# Designing a minibinder for Kelch-like protein 21

The target is Kelch-like protein 21 from Folsomia candida.

Target sequence: MFASETKENVERRVVVKDVEKGVMELMLGYMYCGEVTVLPDLLNLIDLYKAAHKYCMVPLRIWCAYQLAENYLNCDNVLELWSLAKTYEETGLMEETKRFMKAGKRQVFQDLELYLEFNKIFPDLMHELFLQ

Starting binder: HRPRNFTRRQRRVRRRLVRILRRLRRRYGISRQNLDVLIDILDDALEEGEEEAEEFVESVQEFLEDLQ

Backbone model:
């Protein structure tokens, strides 16, 4: 019996605590109907993605990642979506966000302070984007 | 399926709420996989408190009733 598993279960974010009623209803609707009938806004979609990941709802997780890449990805959110994909090891979304950044890297990194911050924290990404 | 260290009272509350979820599964045709998801969410809510767990199960019931 190891205390480490109990410690790991006390994560800083409990999905129920952080799951808005609207996101919970999207999850329940998916469980009952087999689909999400109304595309949520960006923030609710991200929260739905996180919930689907936490509770291993694989088809819902894949659907959310696809919608993020297909319907929401733009210069203003690409770094957030790449970071989300990296955190959750969502390979398809990570590759799509990297493709988007390579195509528009000057626009994405116009802010010098943002560029310097990402270069410090994620040098391998910045190397990939700016050297090929 | 994270292991939990529930108290004796929490285990009693959990048994009652899981029984309710199983009844809802039978009545509304919820899959076993989806029941397992609901139980995982219930366990997270119960770690926050008994009120949170009861509110979650009530919300599930209300949602399913509204779909009828």
């Amino acid at each position: 019996m190891f205390a480490s598993e109990t410690k790991e279960n006390v994560e800083r974010r409990v999905v129920v605590k952080d799951v808005e009623k609207g996101v919970m209803e999207l999850m329940l609707g998916y469980m009952y109907c087999g689909e999400v009938t109304v595309l949520p806004d960006l923030l609710n979609l991200i929260d739905l993605y996180k919930a689907a990941h936490k509770y291993c709802m694989v088809p819902l997780r894949i659907w959310c990642a696809y919608q993020l890449a297909e319907n929401y990805l733009n210069c203003d959110n690409v770094l957030e979506l790449w970071s989300l994909a990296k955190t959750y090891e969502e390979t398809g979304l990570m590759e799509e966000t990297k493709r988007f950044m390579k195509a528009g890297k000057r626009q994405v990194f116009q802010d010098l302070e943002l560029y310097l911050e990402f270069n410090k924290i994620f040098p391998d990404l910045m190397h990939e984007l700016f050297l090929q | 399926h994270r292991p939990r260290n529930f108290t004796r009272r929490q285990r009693r509350v959990r048994r009652r709420l899981v029984r309710i979820l199983r009844r809802l599964r039978r009545r509304y045709g919820i899959s076993r996989q989806n029941l397992d998801v609901l139980i995982d969410i219930l366990d997270d809510a119960l770690e926050e408190g008994e009120e949170e767990a009861e509110e979650f199960v009530e919300s599930v019931q209300e949602f399913l009733e509204d779909l009828q």

All structures and binding outcomes here are computer predictions, not measurements.

## Helices 1 and 2 of the binder

Problem: After L24A, how well does this binder bind?

Solution: Less well, by prediction. Neither side chain holds a steady target contact, yet the binder shifts position. The leucine may support the binder's own fold from helix 1.

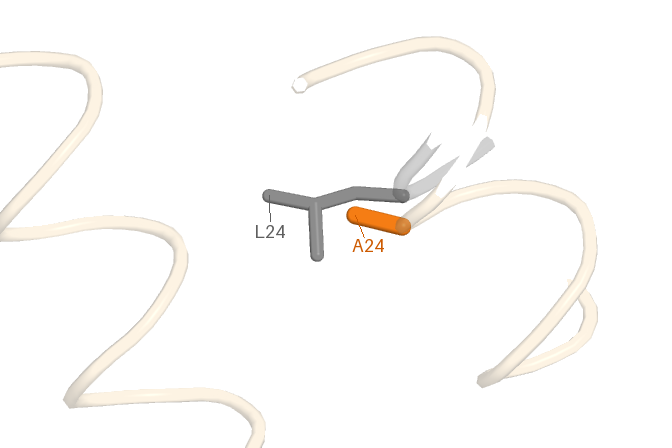
Binder swap L24A, with no target residue near enough to draw; in all close-ups, old side chains are gray, new ones orange and target residues blue. Only one of the repeated predictions is pictured each time, with dashes for its possible hydrogen bonds; the text goes by what most predictions agree on, which may be fewer bonds.

Problem: Are L38M and D44L together a gain, a loss or a wash?

Solution: A large predicted loss, with no reliable placement on the target. In helix 2, L38 rests on target M31, while D44 forms a salt bridge with target K54 and a hydrogen bond with Y55. Leucine can make neither bond, a plausible cause, though the trial cannot separate the swaps.

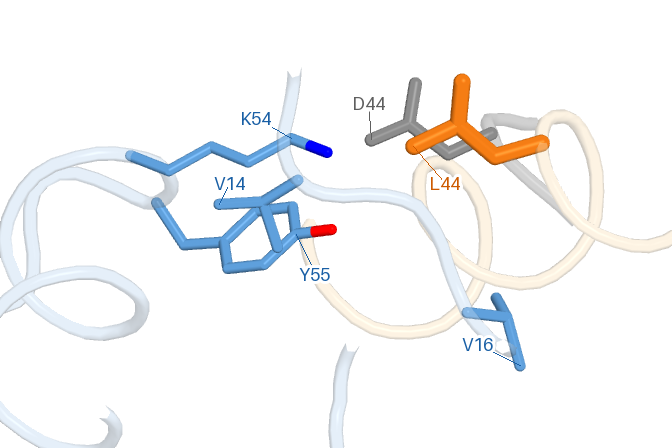
D44L beside target V14, V16, K54 and Y55.

Problem: Do N34V and A45R make this a better binder?

Solution: No, a far worse one in the prediction, and its position becomes uncertain. Valine cannot replace N34's side-chain hydrogen bond to the backbone of target M31. Arginine adds bulk and charge where A45 has no steady contact. Either could be responsible.

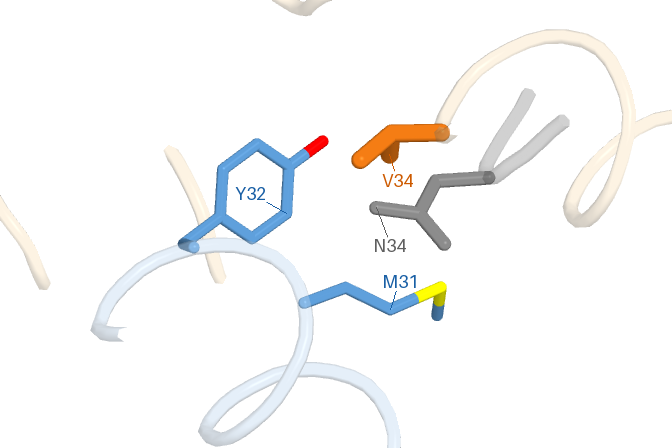
N34V beside target M31 and Y32.

## Helix 3 and the end of helix 2

Problem: Is Q61E worth making?

Solution: Probably yes: a gain is predicted. Neither residue at this helix 3 position touches the target steadily, so contacts do not explain it. Q61E is carried forward in the best design so far.

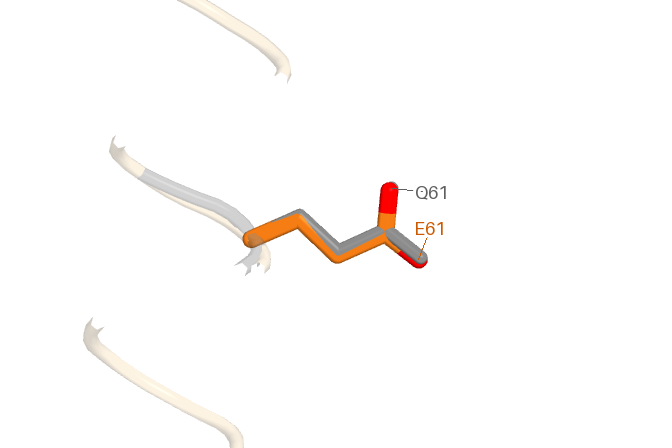
Q61E, with the old binder laid onto the new pose and no target residue near enough to draw.

Problem: With E48R and F56N, is binding stronger or weaker?

Solution: Much weaker, as modelled, with no dependable bound structure. Binder E48 hydrogen-bonds to the backbone of target K17, and F56 lies against target M24. Reversing one residue's charge and making the other small and polar probably disturbs both contacts.

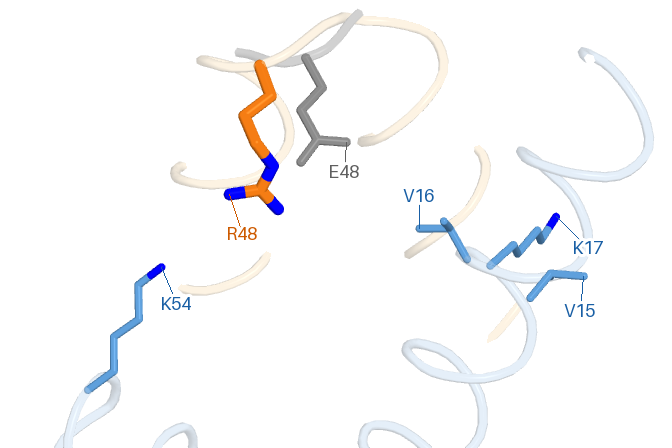
E48R beside target V15, V16, K17 and K54.

Problem: Should the pair F63Y and L67I be avoided?

Solution: Yes, predicted binding drops. Binder Y63 keeps the phenylalanine's contacts with target E25, L28 and G29 and adds a hydrogen bond to the G29 backbone. I67 still meets target Y32. The contacts leave the drop unexplained, and an extra hydrogen bond is no guarantee of improvement.

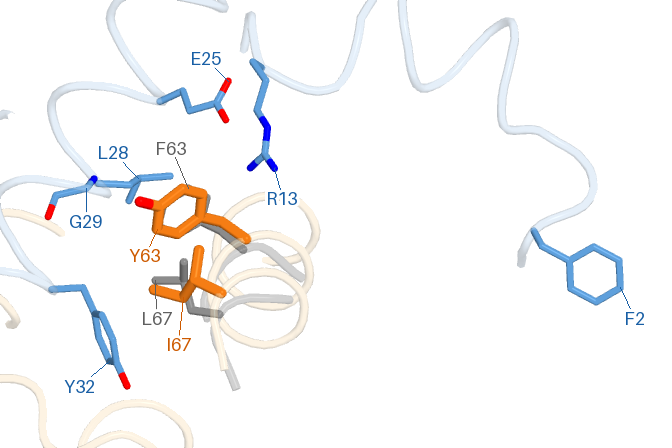
F63Y and L67I among target F2, R13, E25, L28, G29 and Y32.

## Along helix 2 and its neighbours

Problem: How well does the binder bind after A45W?

Solution: Probably far less well, and no convincing complex emerges. In the best design so far, A45 just grazes target V15 and V16. Tryptophan is likely too large to fit beside this loop.

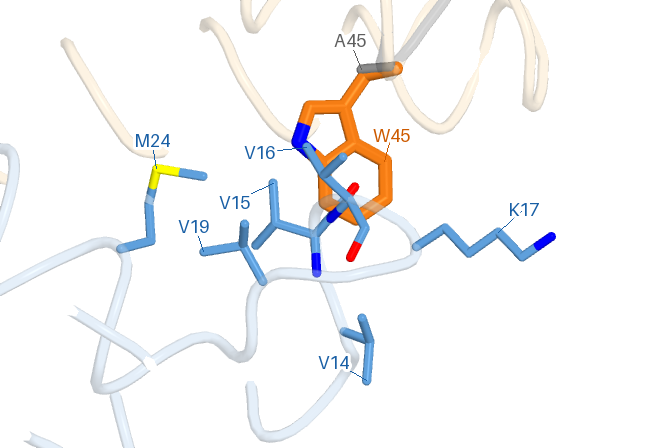
The A45W variant laid onto the earlier design's pose, near target V14, V15, V16, K17, V19 and M24.

Problem: Gain, loss or wash for D40A with E48G?

Solution: A large computed loss. Binder A40 still touches target Y55, but G48 gives up the hydrogen bond to target K17 and only brushes it. Binder D44 also ends up near the like-charged target D18. The lost bond and the repulsion may outweigh a new hydrogen bond from binder Q68 to target Y32.

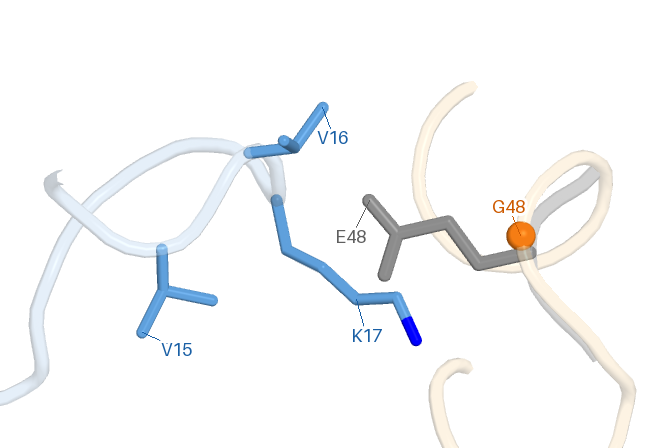
E48G beside target V15, V16 and K17.

Problem: Do I41Y and E55W improve the binder?

Solution: No, it is predicted to be far worse and has no trustworthy placement. Binder I41 nestles against target M24 and Y55, while binder E55 has no steady contact. Tyrosine may overfill the isoleucine's space, though the tryptophan could contribute too.

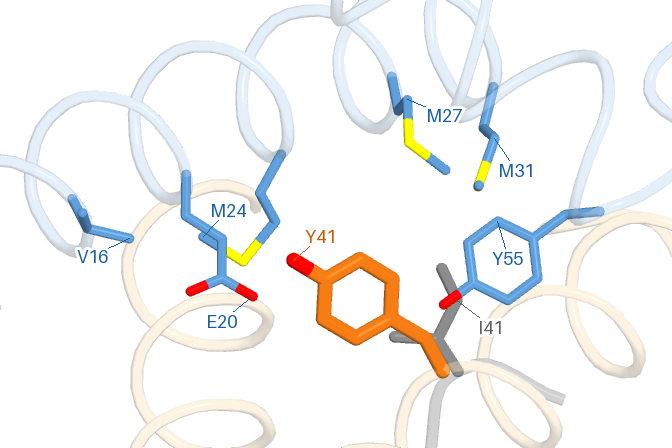
I41Y among target V16, E20, M24, M27, M31 and Y55.

Problem: Are A45S and D66G worth it?

Solution: Probably not; binding is predicted to fall. Serine loses the alanine's faint touch on target V15 and V16, position 66 has no steady contact either way, and the binder moves. Both new residues favor helices less than the old ones, which may loosen the fold.

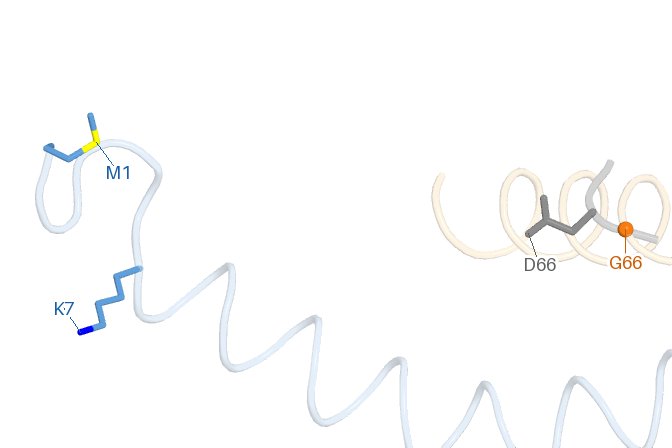
D66G near target M1 and K7.

Problem: Stronger or weaker with L38E and E52R?

Solution: Far weaker by prediction, with the binding position left in doubt. Binder L38 covers the nonpolar target M31, where a charged glutamate would presumably be costly to bury. E52 only skims target V15, but its charge reversal may also matter.

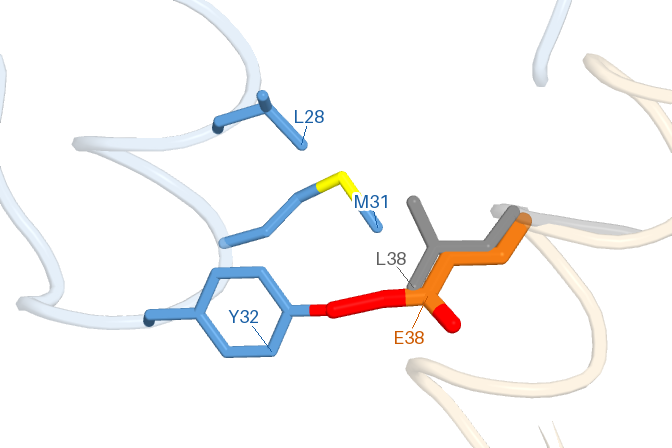
L38E beside target L28, M31 and Y32.

Problem: Is E48M with V60L a combination to avoid?

Solution: Yes, modelled binding drops steeply and no reliable arrangement remains. Methionine cannot reproduce E48's hydrogen bond to target K17, and leucine may crowd the spot where V60 meets target L28. Every replacement of E48 has fared badly, though always alongside another swap.

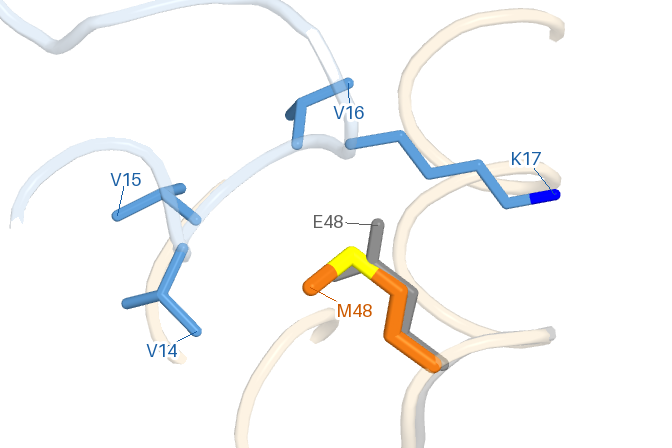
E48M beside target V14, V15, V16 and K17.

Problem: After A45L and E62V, how does binding compare?

Solution: It is predicted to be much poorer. The binder shifts, and leucine loses even the alanine's light contact with target V15 and V16. Position 62 has no steady contact before or after. Poor fit at 45 is possible, as is valine weakening helix 3.

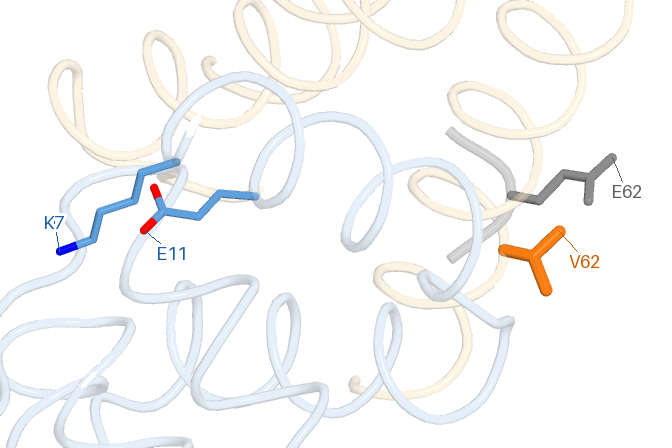
E62V near target K7 and E11.

## Around the target's M24 to Y32 stretch

Problem: Do N34P and L67M amount to a gain, a loss or a wash?

Solution: A large loss is predicted. Binder M67 keeps the contact with target Y32, but P34 loses both the hydrogen bond and the snug contact with target M31. That points toward the proline, which can also distort a helix, without isolating it.

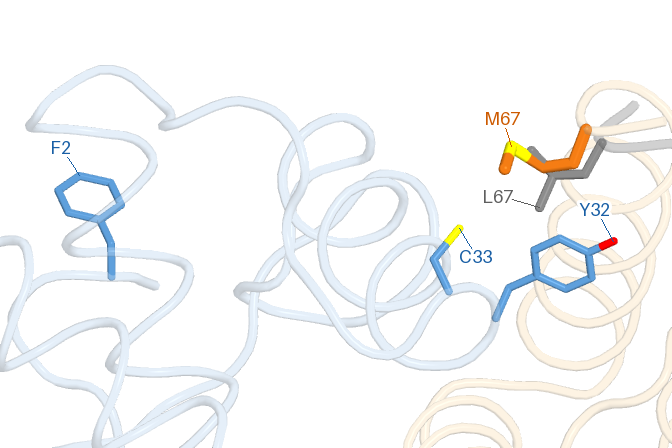
L67M beside target F2, Y32 and C33.

Problem: Do S59M and F63I make a better binder?

Solution: Yes, according to the prediction. Where S59 has no steady contact, methionine reaches target V15 and K21. I63 keeps target E25 and L28, trading G29 for M24. Binder L38 and L67 now reach target L28, and I30 meets target M31. Broader nonpolar contact seems to outweigh the loss of N34's hydrogen bond and L64's contact with target Y32. Neither swap can take sole credit, and both join the best design so far.

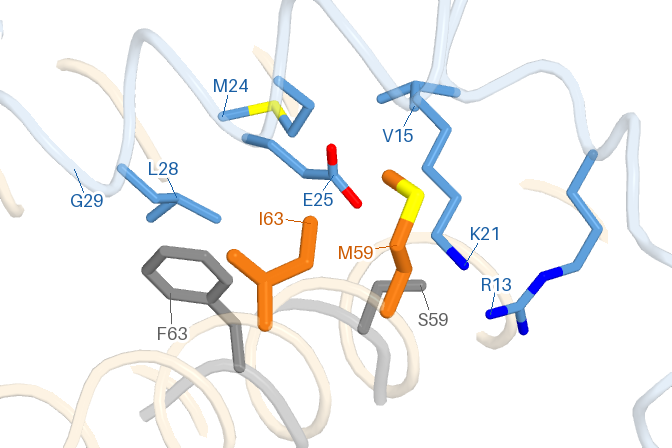
F63I and S59M among target R13, V15, K21, M24, E25, L28 and G29.

Problem: Is V37L worthwhile?

Solution: Probably not; a steep fall in binding is predicted. Leucine adds target Y55 to the valine's contacts with M31 and M57, and binder N34 regains its hydrogen bond. But binder I30 leaves target M31 and Y32, and E48 loses its bond to K17. The larger side chain may pry the binder away at both ends of helix 2.

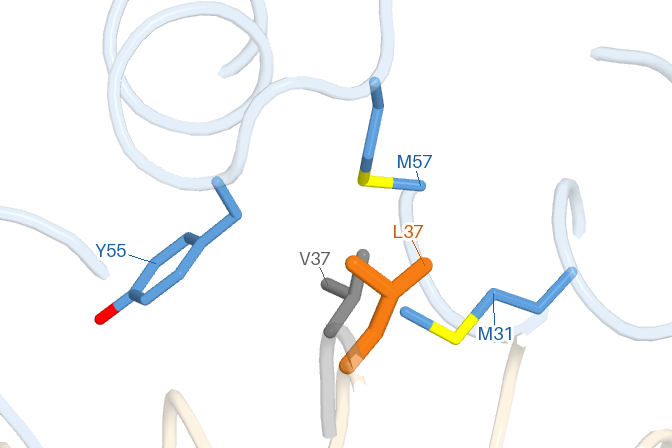
V37L beside target M31, Y55 and M57.

Problem: Is binding stronger or weaker with V37A?

Solution: Neither; it is predicted to be about equal. Alanine keeps target M57 but loses M31. Binder I41 gains target V16, while I30 loses Y32 and F56 loses V15. This position apparently tolerates shrinking better than growing. V37 stays.

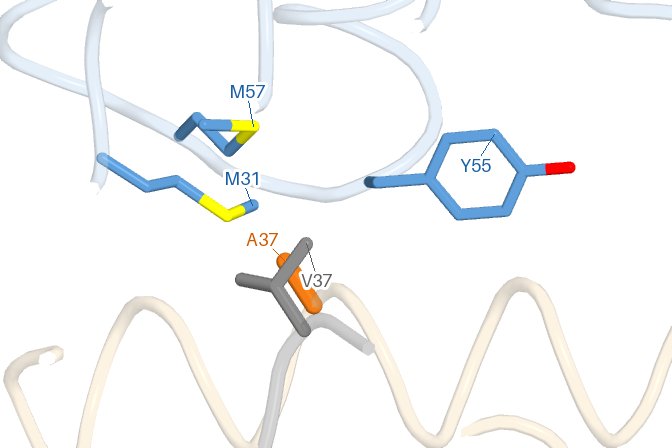
V37A beside target M31, Y55 and M57.

## The whole interface

The best design overall carries Q61E, S59M and F63I. It is predicted to bind far better than the start, with a confidently modelled interface.

Final binder: HRPRNFTRRQRRVRRRLVRILRRLRRRYGISRQNLDVLIDILDDALEEGEEEAEEFVEMVEEILEDLQ

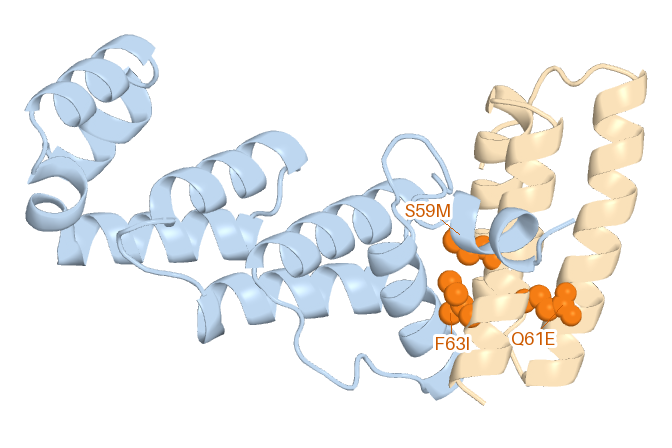
The final complex, with the target pale blue, the binder pale orange and side chains that differ from the start as orange spheres.

The predictions favor nonpolar cover over target M24, L28, M31 and Y32. Binder I30, L38, I41, F56, V60, L64 and L67 supply it, along with Y28. The pairing of a long methionine at 59 with a branched isoleucine at 63 extends that cover toward target V15 and K21. Position 37 suits a compact valine or alanine, and 45 does best as alanine.

At the edge, the predictions favor acidic side chains: binder D44 for target K54 and Y55, E48 for the K17 backbone, and E62, which in the final design forms a salt bridge with target R13. Glutamate also helps at 61, for reasons the contacts do not reveal.

They disfavor extra bulk at binder positions 37 and 45, and trimming binder L24. With less certainty, because those swaps came in pairs, they also disfavor charge at 38, a large ring at 41, a small polar residue at 56, and replacing N34, D44 or E48.